Biochemist: The target is a bacterial RelE/ParE family toxin from a type II toxin-antitoxin system.

Target sequence: MQPPVKVLQARFYVSKSGRQPVREWLLEMTREDRQTIGEDIKTLEYCWPVGMPRCRVIKGVRHMYEVRSNISDGRTARVLFLLNGGQMVLLHGFLKKSQALPQHELEVAVGRMKEVLSHVLH

Starting binder: QLKKRKEGEPLDIYAFYHTAKKNGLDLTVEEFVYYYFAFKKKYPKEVNELDIEDLFKIFKKFVKEQ

Co-folded model of the target and the binder:
Amino acid sequence: MQPPVKVLQARFYVSKSGRQPVREWLLEMTREDRQTIGEDIKTLEYCWPVGMPRCRVIKGVRHMYEVRSNISDGRTARVLFLLNGGQMVLLHGFLKKSQALPQHELEVAVGRMKEVLSHVLH
Amino acid sequence: QLKKRKEGEPLDIYAFYHTAKKNGLDLTVEEFVYYYFAFKKKYPKEVNELDIEDLFKIFKKFVKEQ
């Protein structure tokens, strides 16, 4: 019986100044909530894409996806990521306030995605 | 007597992992994934059909027998 292998590898977006906004956002959370989100992302690394009903494509943004984690106090954490060559680049995290993806959150993630893609192309 | 999910409803693997953790099967994500795929290979019908609570009972026994 073969052990399971990762099909994606998660990494944090790193800004030009060296900041890691998703990492910083996670550090603002309780240890319990941070652990829940981290475990859900790791599960996705192994199980992409089959069996992940809480992950969806972002309409209108090619290769961008959203993963949702149920955390404390009935809240939902939402993490936007770019899927690029087997890498899962974590672009932006925020807490759910509505079902819709707020335009501001999308714009942040799209800007970071463009940075990542321009670096790869150059 | 075993409860079934709606026909065609996929297993919520996040909910299943957290069910295992809450009910005393405190696996790392890597351990859970290893046992889950082995379990699915051996019990594909059950994974495809059973409610999480009843599926977990079978999964727990499977893991302990490993």

Structural biologist: Every structure and outcome here is a computational prediction, not a laboratory measurement.

Biochemist: The first trial makes the replacement N48→D in the binder's third helix. What happens?

Structural biologist: Predicted affinity is essentially unchanged. The amide becomes a negatively charged carboxylate, but neither version can be placed reliably on the target. The starting binder remains the reference, the best design so far, on which each trial builds.

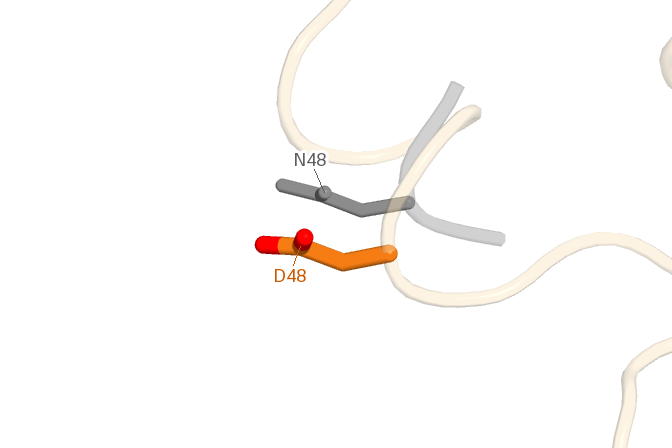
N48→D, with no target residue near enough to draw; close-ups show old side chains in gray, new ones in orange and target residues in blue. Dashes in these pictures mark polar contacts in a single prediction; the discussion ignores those that don't recur across predictions.

Biochemist: What about D12→E/Y17→A/H18→N?

Structural biologist: The predicted effect is negative. An acidic loop residue lengthens and the first helix loses two rings, but without a dependable pose, contacts cannot explain the drop.

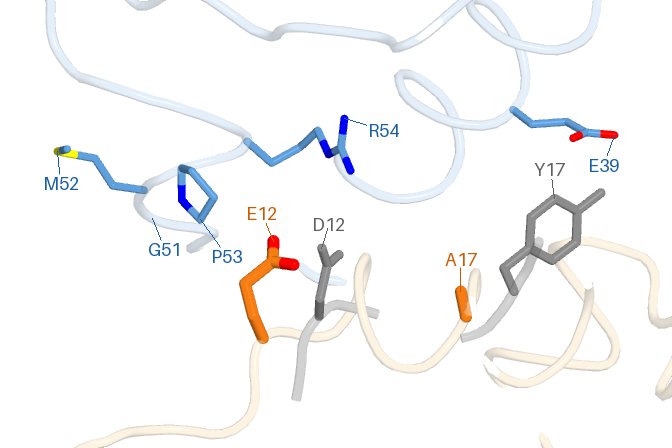
D12→E and Y17→A, with target E39, P53 and R54.

Biochemist: And A38→V, in the second helix?

Structural biologist: Predicted affinity stays about level, so the reference stands. Valine adds branched hydrophobic bulk, and the binder's placement remains uncertain.

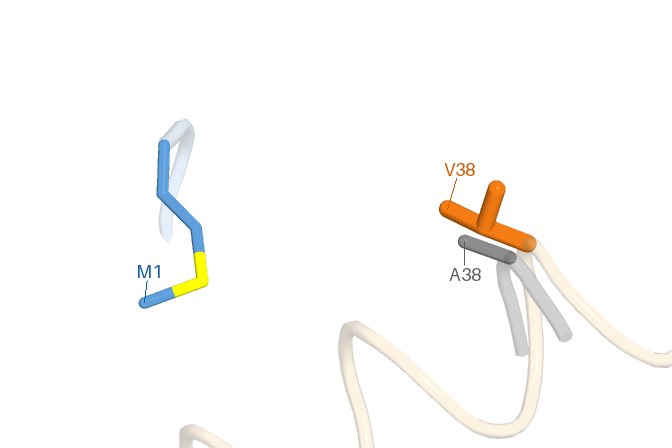
A38→V, with target M1.

Biochemist: What does E30→D do in that helix?

Structural biologist: It lowers predicted affinity. Aspartate keeps the charge with less reach, though neither pose is trustworthy enough to identify a lost interaction.

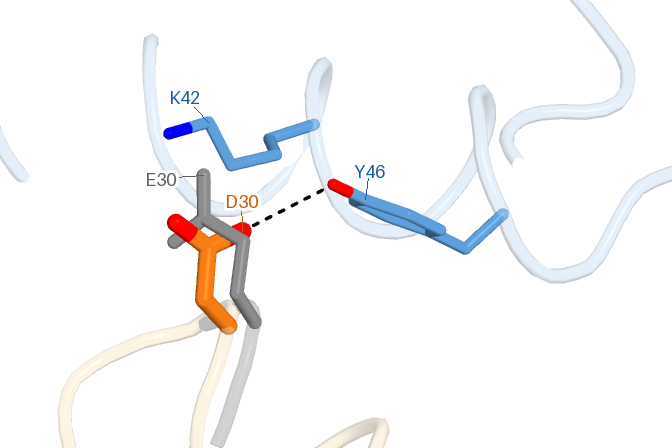
E30→D, with target K42 and Y46.

Biochemist: How does L11→G/H18→Y/E30→Q fare?

Structural biologist: Its predicted effect is negative. The loop gains flexibility, the first helix takes a larger ring and the second loses a charge. Their contributions cannot be separated, and no clear pose emerges.

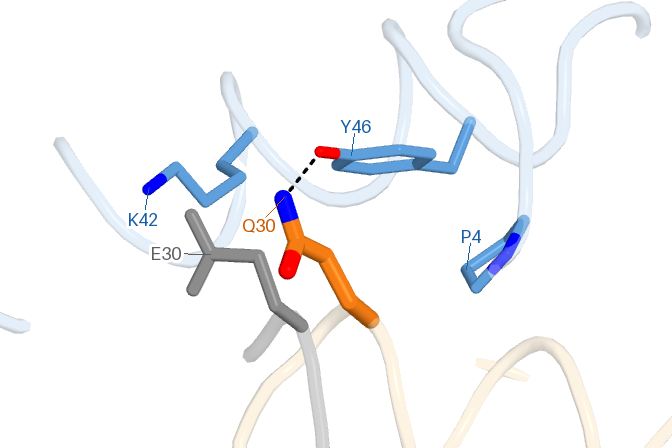
E30→Q, with target P4, K42 and Y46.

Biochemist: And V29→Q?

Structural biologist: Predicted affinity is lower. A compact hydrophobic side chain in the second helix becomes longer and polar. With the placement unresolved, the cost could lie in either the fold or the interface.

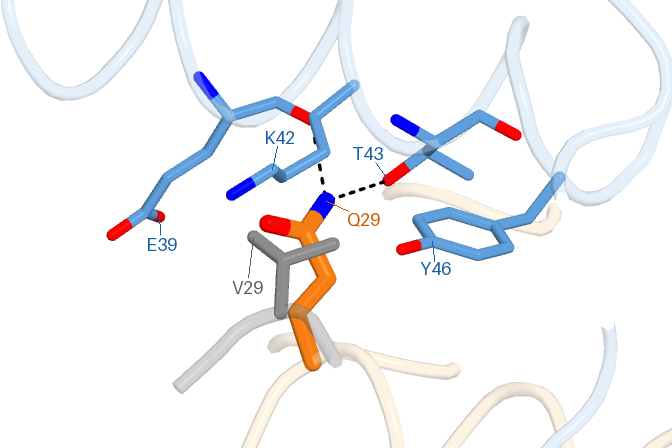
V29→Q, with target E39, K42, T43 and Y46.

Biochemist: What comes of D12→W/Y14→W/V29→Y?

Structural biologist: The predicted effect is negative. Extra aromatic bulk in the loop and first two helices brings no settled binding mode, leaving no firm contacts to interpret.

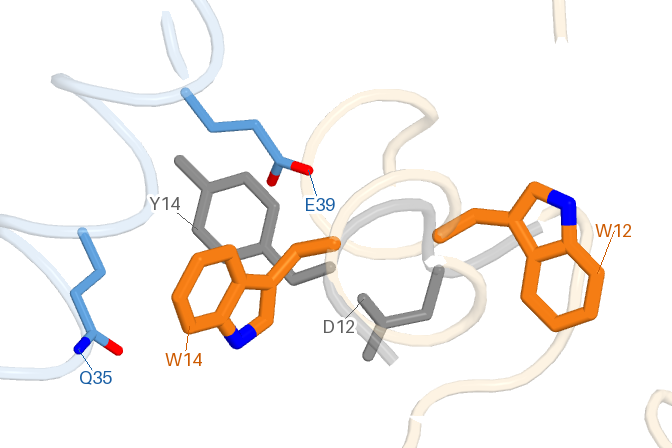
Y14→W and D12→W, with the old binder overlaid on the new pose and target Q35 and E39 drawn.

Biochemist: And D12→L/A15→M/V29→A?

Structural biologist: Together they lower predicted affinity. The loop loses a charge, the first helix gains a longer side chain and the second a shorter one. The pose is still uncertain, as is the cause.

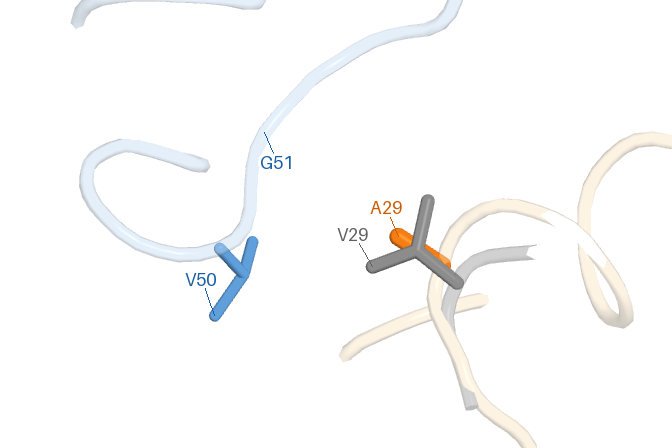
V29→A, with the old binder overlaid on the new pose and target V50 and G51 drawn.

Biochemist: What does Y17→F do in the first helix?

Structural biologist: Predicted affinity is higher, and this becomes the reference. The binder now has a credible pose, with F17 resting against target E39. Only a hydroxyl is removed, so perhaps a plain ring better suits the carbon portion of that glutamate, though there are no reliable earlier contacts to compare.

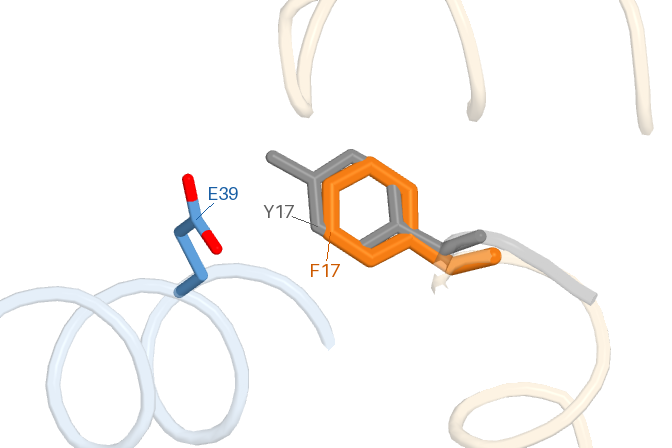
Y17→F, with target E39.

Biochemist: How about Y34→E, in the second helix?

Structural biologist: The predicted effect is negative. Binder Y34 lies against target M1, while glutamate touches both M1 and P4. Those partners are nonpolar, so an aromatic face probably serves them better than a charged group.

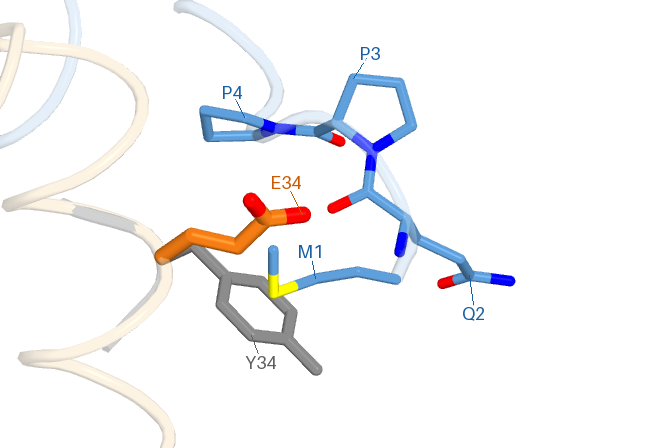
Y34→E, with target M1, Q2, P3 and P4.

Biochemist: And P10→R, in the loop before the first helix?

Structural biologist: Predicted affinity falls. Binder P10 has no persistent target contact, yet with arginine the pose becomes unreliable. Proline's rigidity may help shape the loop, but direct contacts don't explain this.

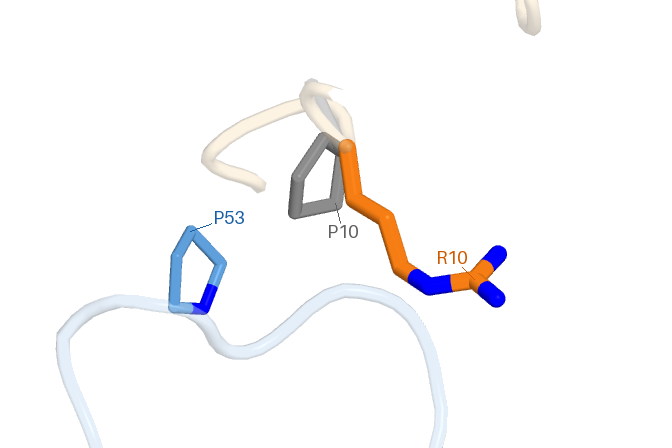
P10→R, with target P53.

Biochemist: What happens with D12→N/K21→R/F37→M?

Structural biologist: Predicted affinity is lower. In the reference, binder D12 touches target P53 and forms a salt bridge with R54. Binder K21, in the first helix, pairs with target E39, and binder F37, in the second, meets target C47. The variant has no dependable pose. Neutralizing D12 could contribute, but it isn't tested separately here.

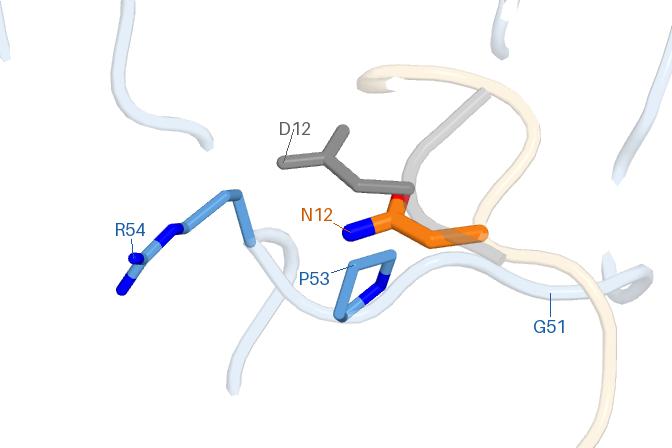
D12→N, with target G51, P53 and R54.

Biochemist: How does L2→K/Y14→L/A20→T fare?

Structural biologist: Predicted affinity is much higher, and all three replacements enter the reference. Binder positions 2 and 20 make no lasting target contact before or after. In the first helix, L14 keeps the tyrosine's contacts with target D40, T43, L44 and R54, while giving up M52 and V67. Meanwhile, binder I13 gains target V50, and binder V29 gains target T43. The smaller leucine may let both helices settle more snugly, although the gain belongs to the three changes together.

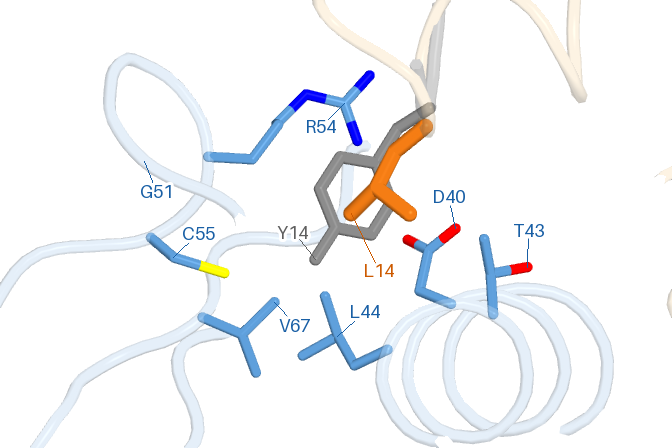
Y14→L, with target D40, T43, L44, R54 and V67.

Biochemist: What about D12→I, in the loop?

Structural biologist: The predicted effect is strongly negative. Isoleucine still touches target P53 but cannot form the salt bridge to R54, and binder I13 loses target V50. This suggests that the charge pair both attracts the target and positions the start of the helix.

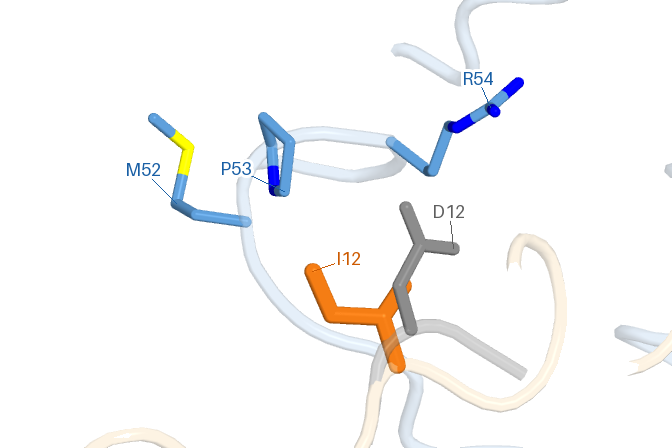
D12→I, with target M52, P53 and R54.

Biochemist: And H18→L, in the first helix?

Structural biologist: Predicted affinity drops sharply. Binder H18 hydrogen-bonds to target D40, which leucine's side chain cannot do, and the variant's placement becomes uncertain. Leaving that carboxylate without its polar partner is a likely cost.

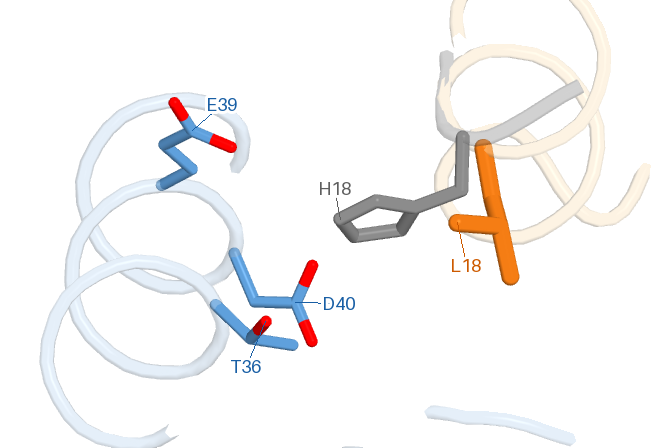
H18→L, with target T36, E39 and D40.

Biochemist: What comes of Q1→M/L14→Y/D26→K?

Structural biologist: Much lower predicted affinity. Binder loop positions 1 and 26 have no stable target partner in either version. Tyrosine touches the same target residues as L14, plus G51, so lost contacts don't account for it. The result is consistent with leucine fitting better, but the loop changes may also matter.

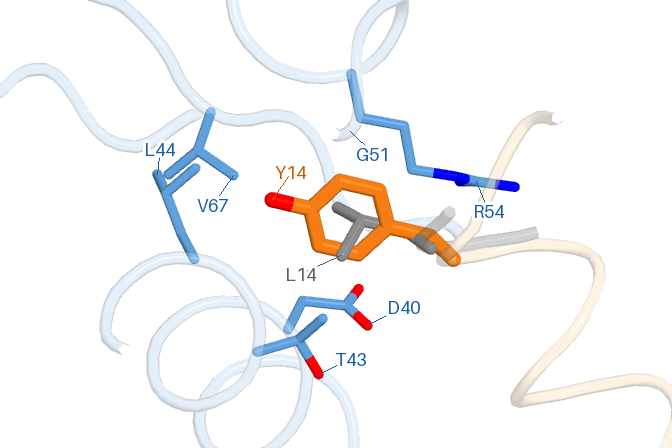
L14→Y, with target D40, T43, L44, G51 and R54.

Biochemist: What does H18→Y do alone?

Structural biologist: It has a large negative predicted effect. The hydrogen bond to target D40 disappears, and tyrosine finds no consistent partner. Its hydroxyl can donate a hydrogen bond but sits farther from the backbone than histidine's nitrogens, so geometry probably matters as well as polarity.

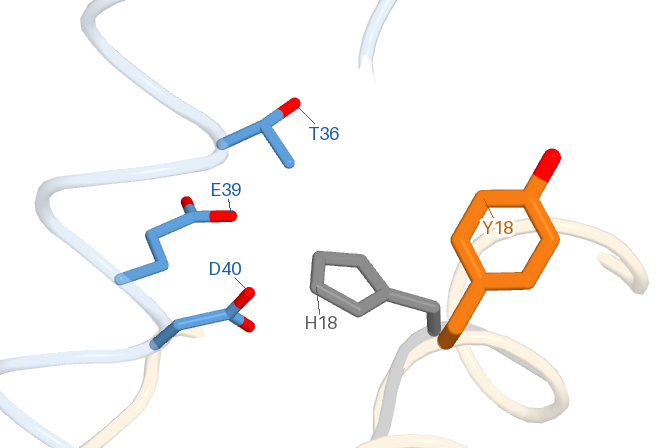
H18→Y, with target T36, E39 and D40.

Biochemist: And L14→P/F17→H/H18→R, all in the first helix?

Structural biologist: Predicted affinity is far lower. Binder position 14 loses target L44, and position 17 loses target E39. Binder R18 forms a salt bridge with target D40, but brings its positive charge close to target R54. Although binder D12 gains packing against R54, the contacts from binder I13 to target V50 and binder V29 to target T43 vanish. Charge repulsion, poorer packing or a backbone distorted by proline could each contribute.

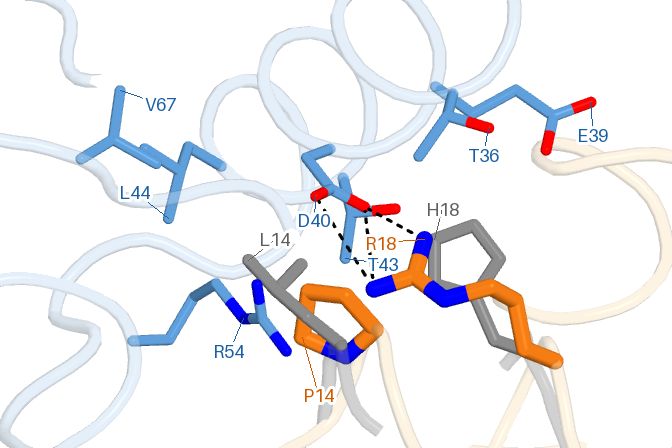
L14→P and H18→R, with target D40, T43, L44 and R54.

Biochemist: How about D12→P/I13→G/L14→Y?

Structural biologist: The predicted effect is strongly negative. The binder loses the acid that pairs with target R54 and the side chain that meets target V50, while position 14 grows bulkier. No reliable pose remains. Proline and glycine may also reshape the entry to the first helix, but no single cause is isolated.

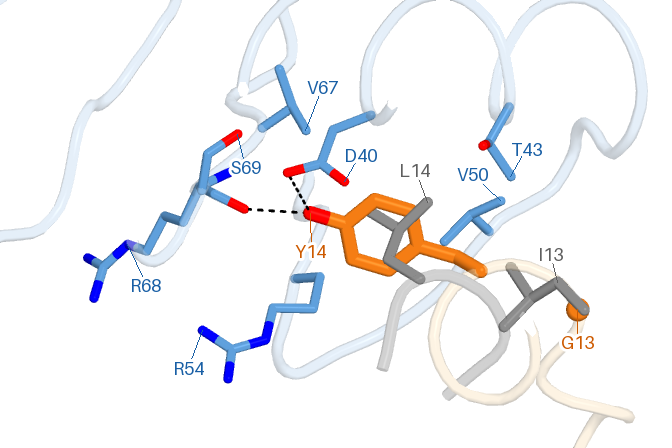
L14→Y and I13→G, with target D40, T43, V50 and R54.

Biochemist: Which design is best overall?

Structural biologist: The one carrying L2→K/Y14→L/Y17→F/A20→T. Its predicted affinity is far higher than the starting binder's, and its interface is modelled with confidence.

Final binder: QKKKRKEGEPLDILAFFHTTKKNGLDLTVEEFVYYYFAFKKKYPKEVNELDIEDLFKIFKKFVKEQ

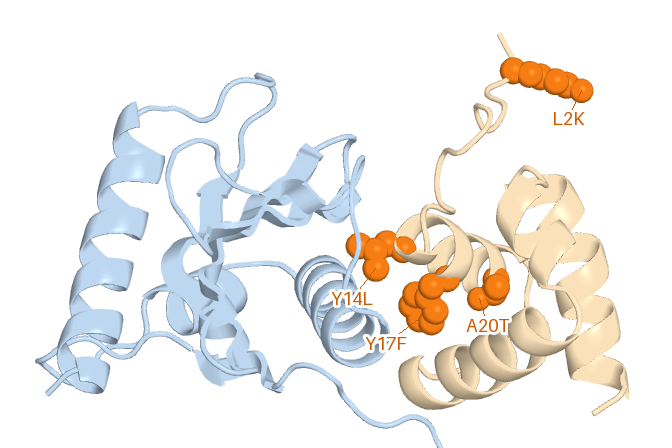
The whole final complex, with the target in pale blue, the binder in pale orange and side chains that differ from the start as orange spheres.

Biochemist: So what does this target want from a binder?

Structural biologist: The predictions favor hydrophobic packing flanked by well-placed polar partners. In the binder's first helix, a medium-sized aliphatic L14 sits against target D40, T43, L44 and R54. Binder I13 covers target V50, and the plain ring of binder F17 lies on target E39. Around them, the binder offers acidic D12 to target R54, hydrogen-bonding H18 to target D40 and basic K21 to target E39.

The second helix extends that surface. Binder V29 meets target E39, K42, T43 and Y46, while binder V33 meets target P4, Y46 and C47. Acidic binder E30 pairs with target K42, and aromatic binder Y34 rests on target M1. Support is less direct for binder positions 13, 14 and 21, which change only alongside others, for 29 and 30, which change only before a clear pose exists, and for 33, which never changes.

In the binder, the predictions argue against removing the acid at 12, putting leucine or tyrosine at 18, keeping the hydroxyl at 17, placing glutamate at 34 or exchanging P10 for arginine. More tentatively, they favor leucine over tyrosine at 14, even though tyrosine touches more of the target.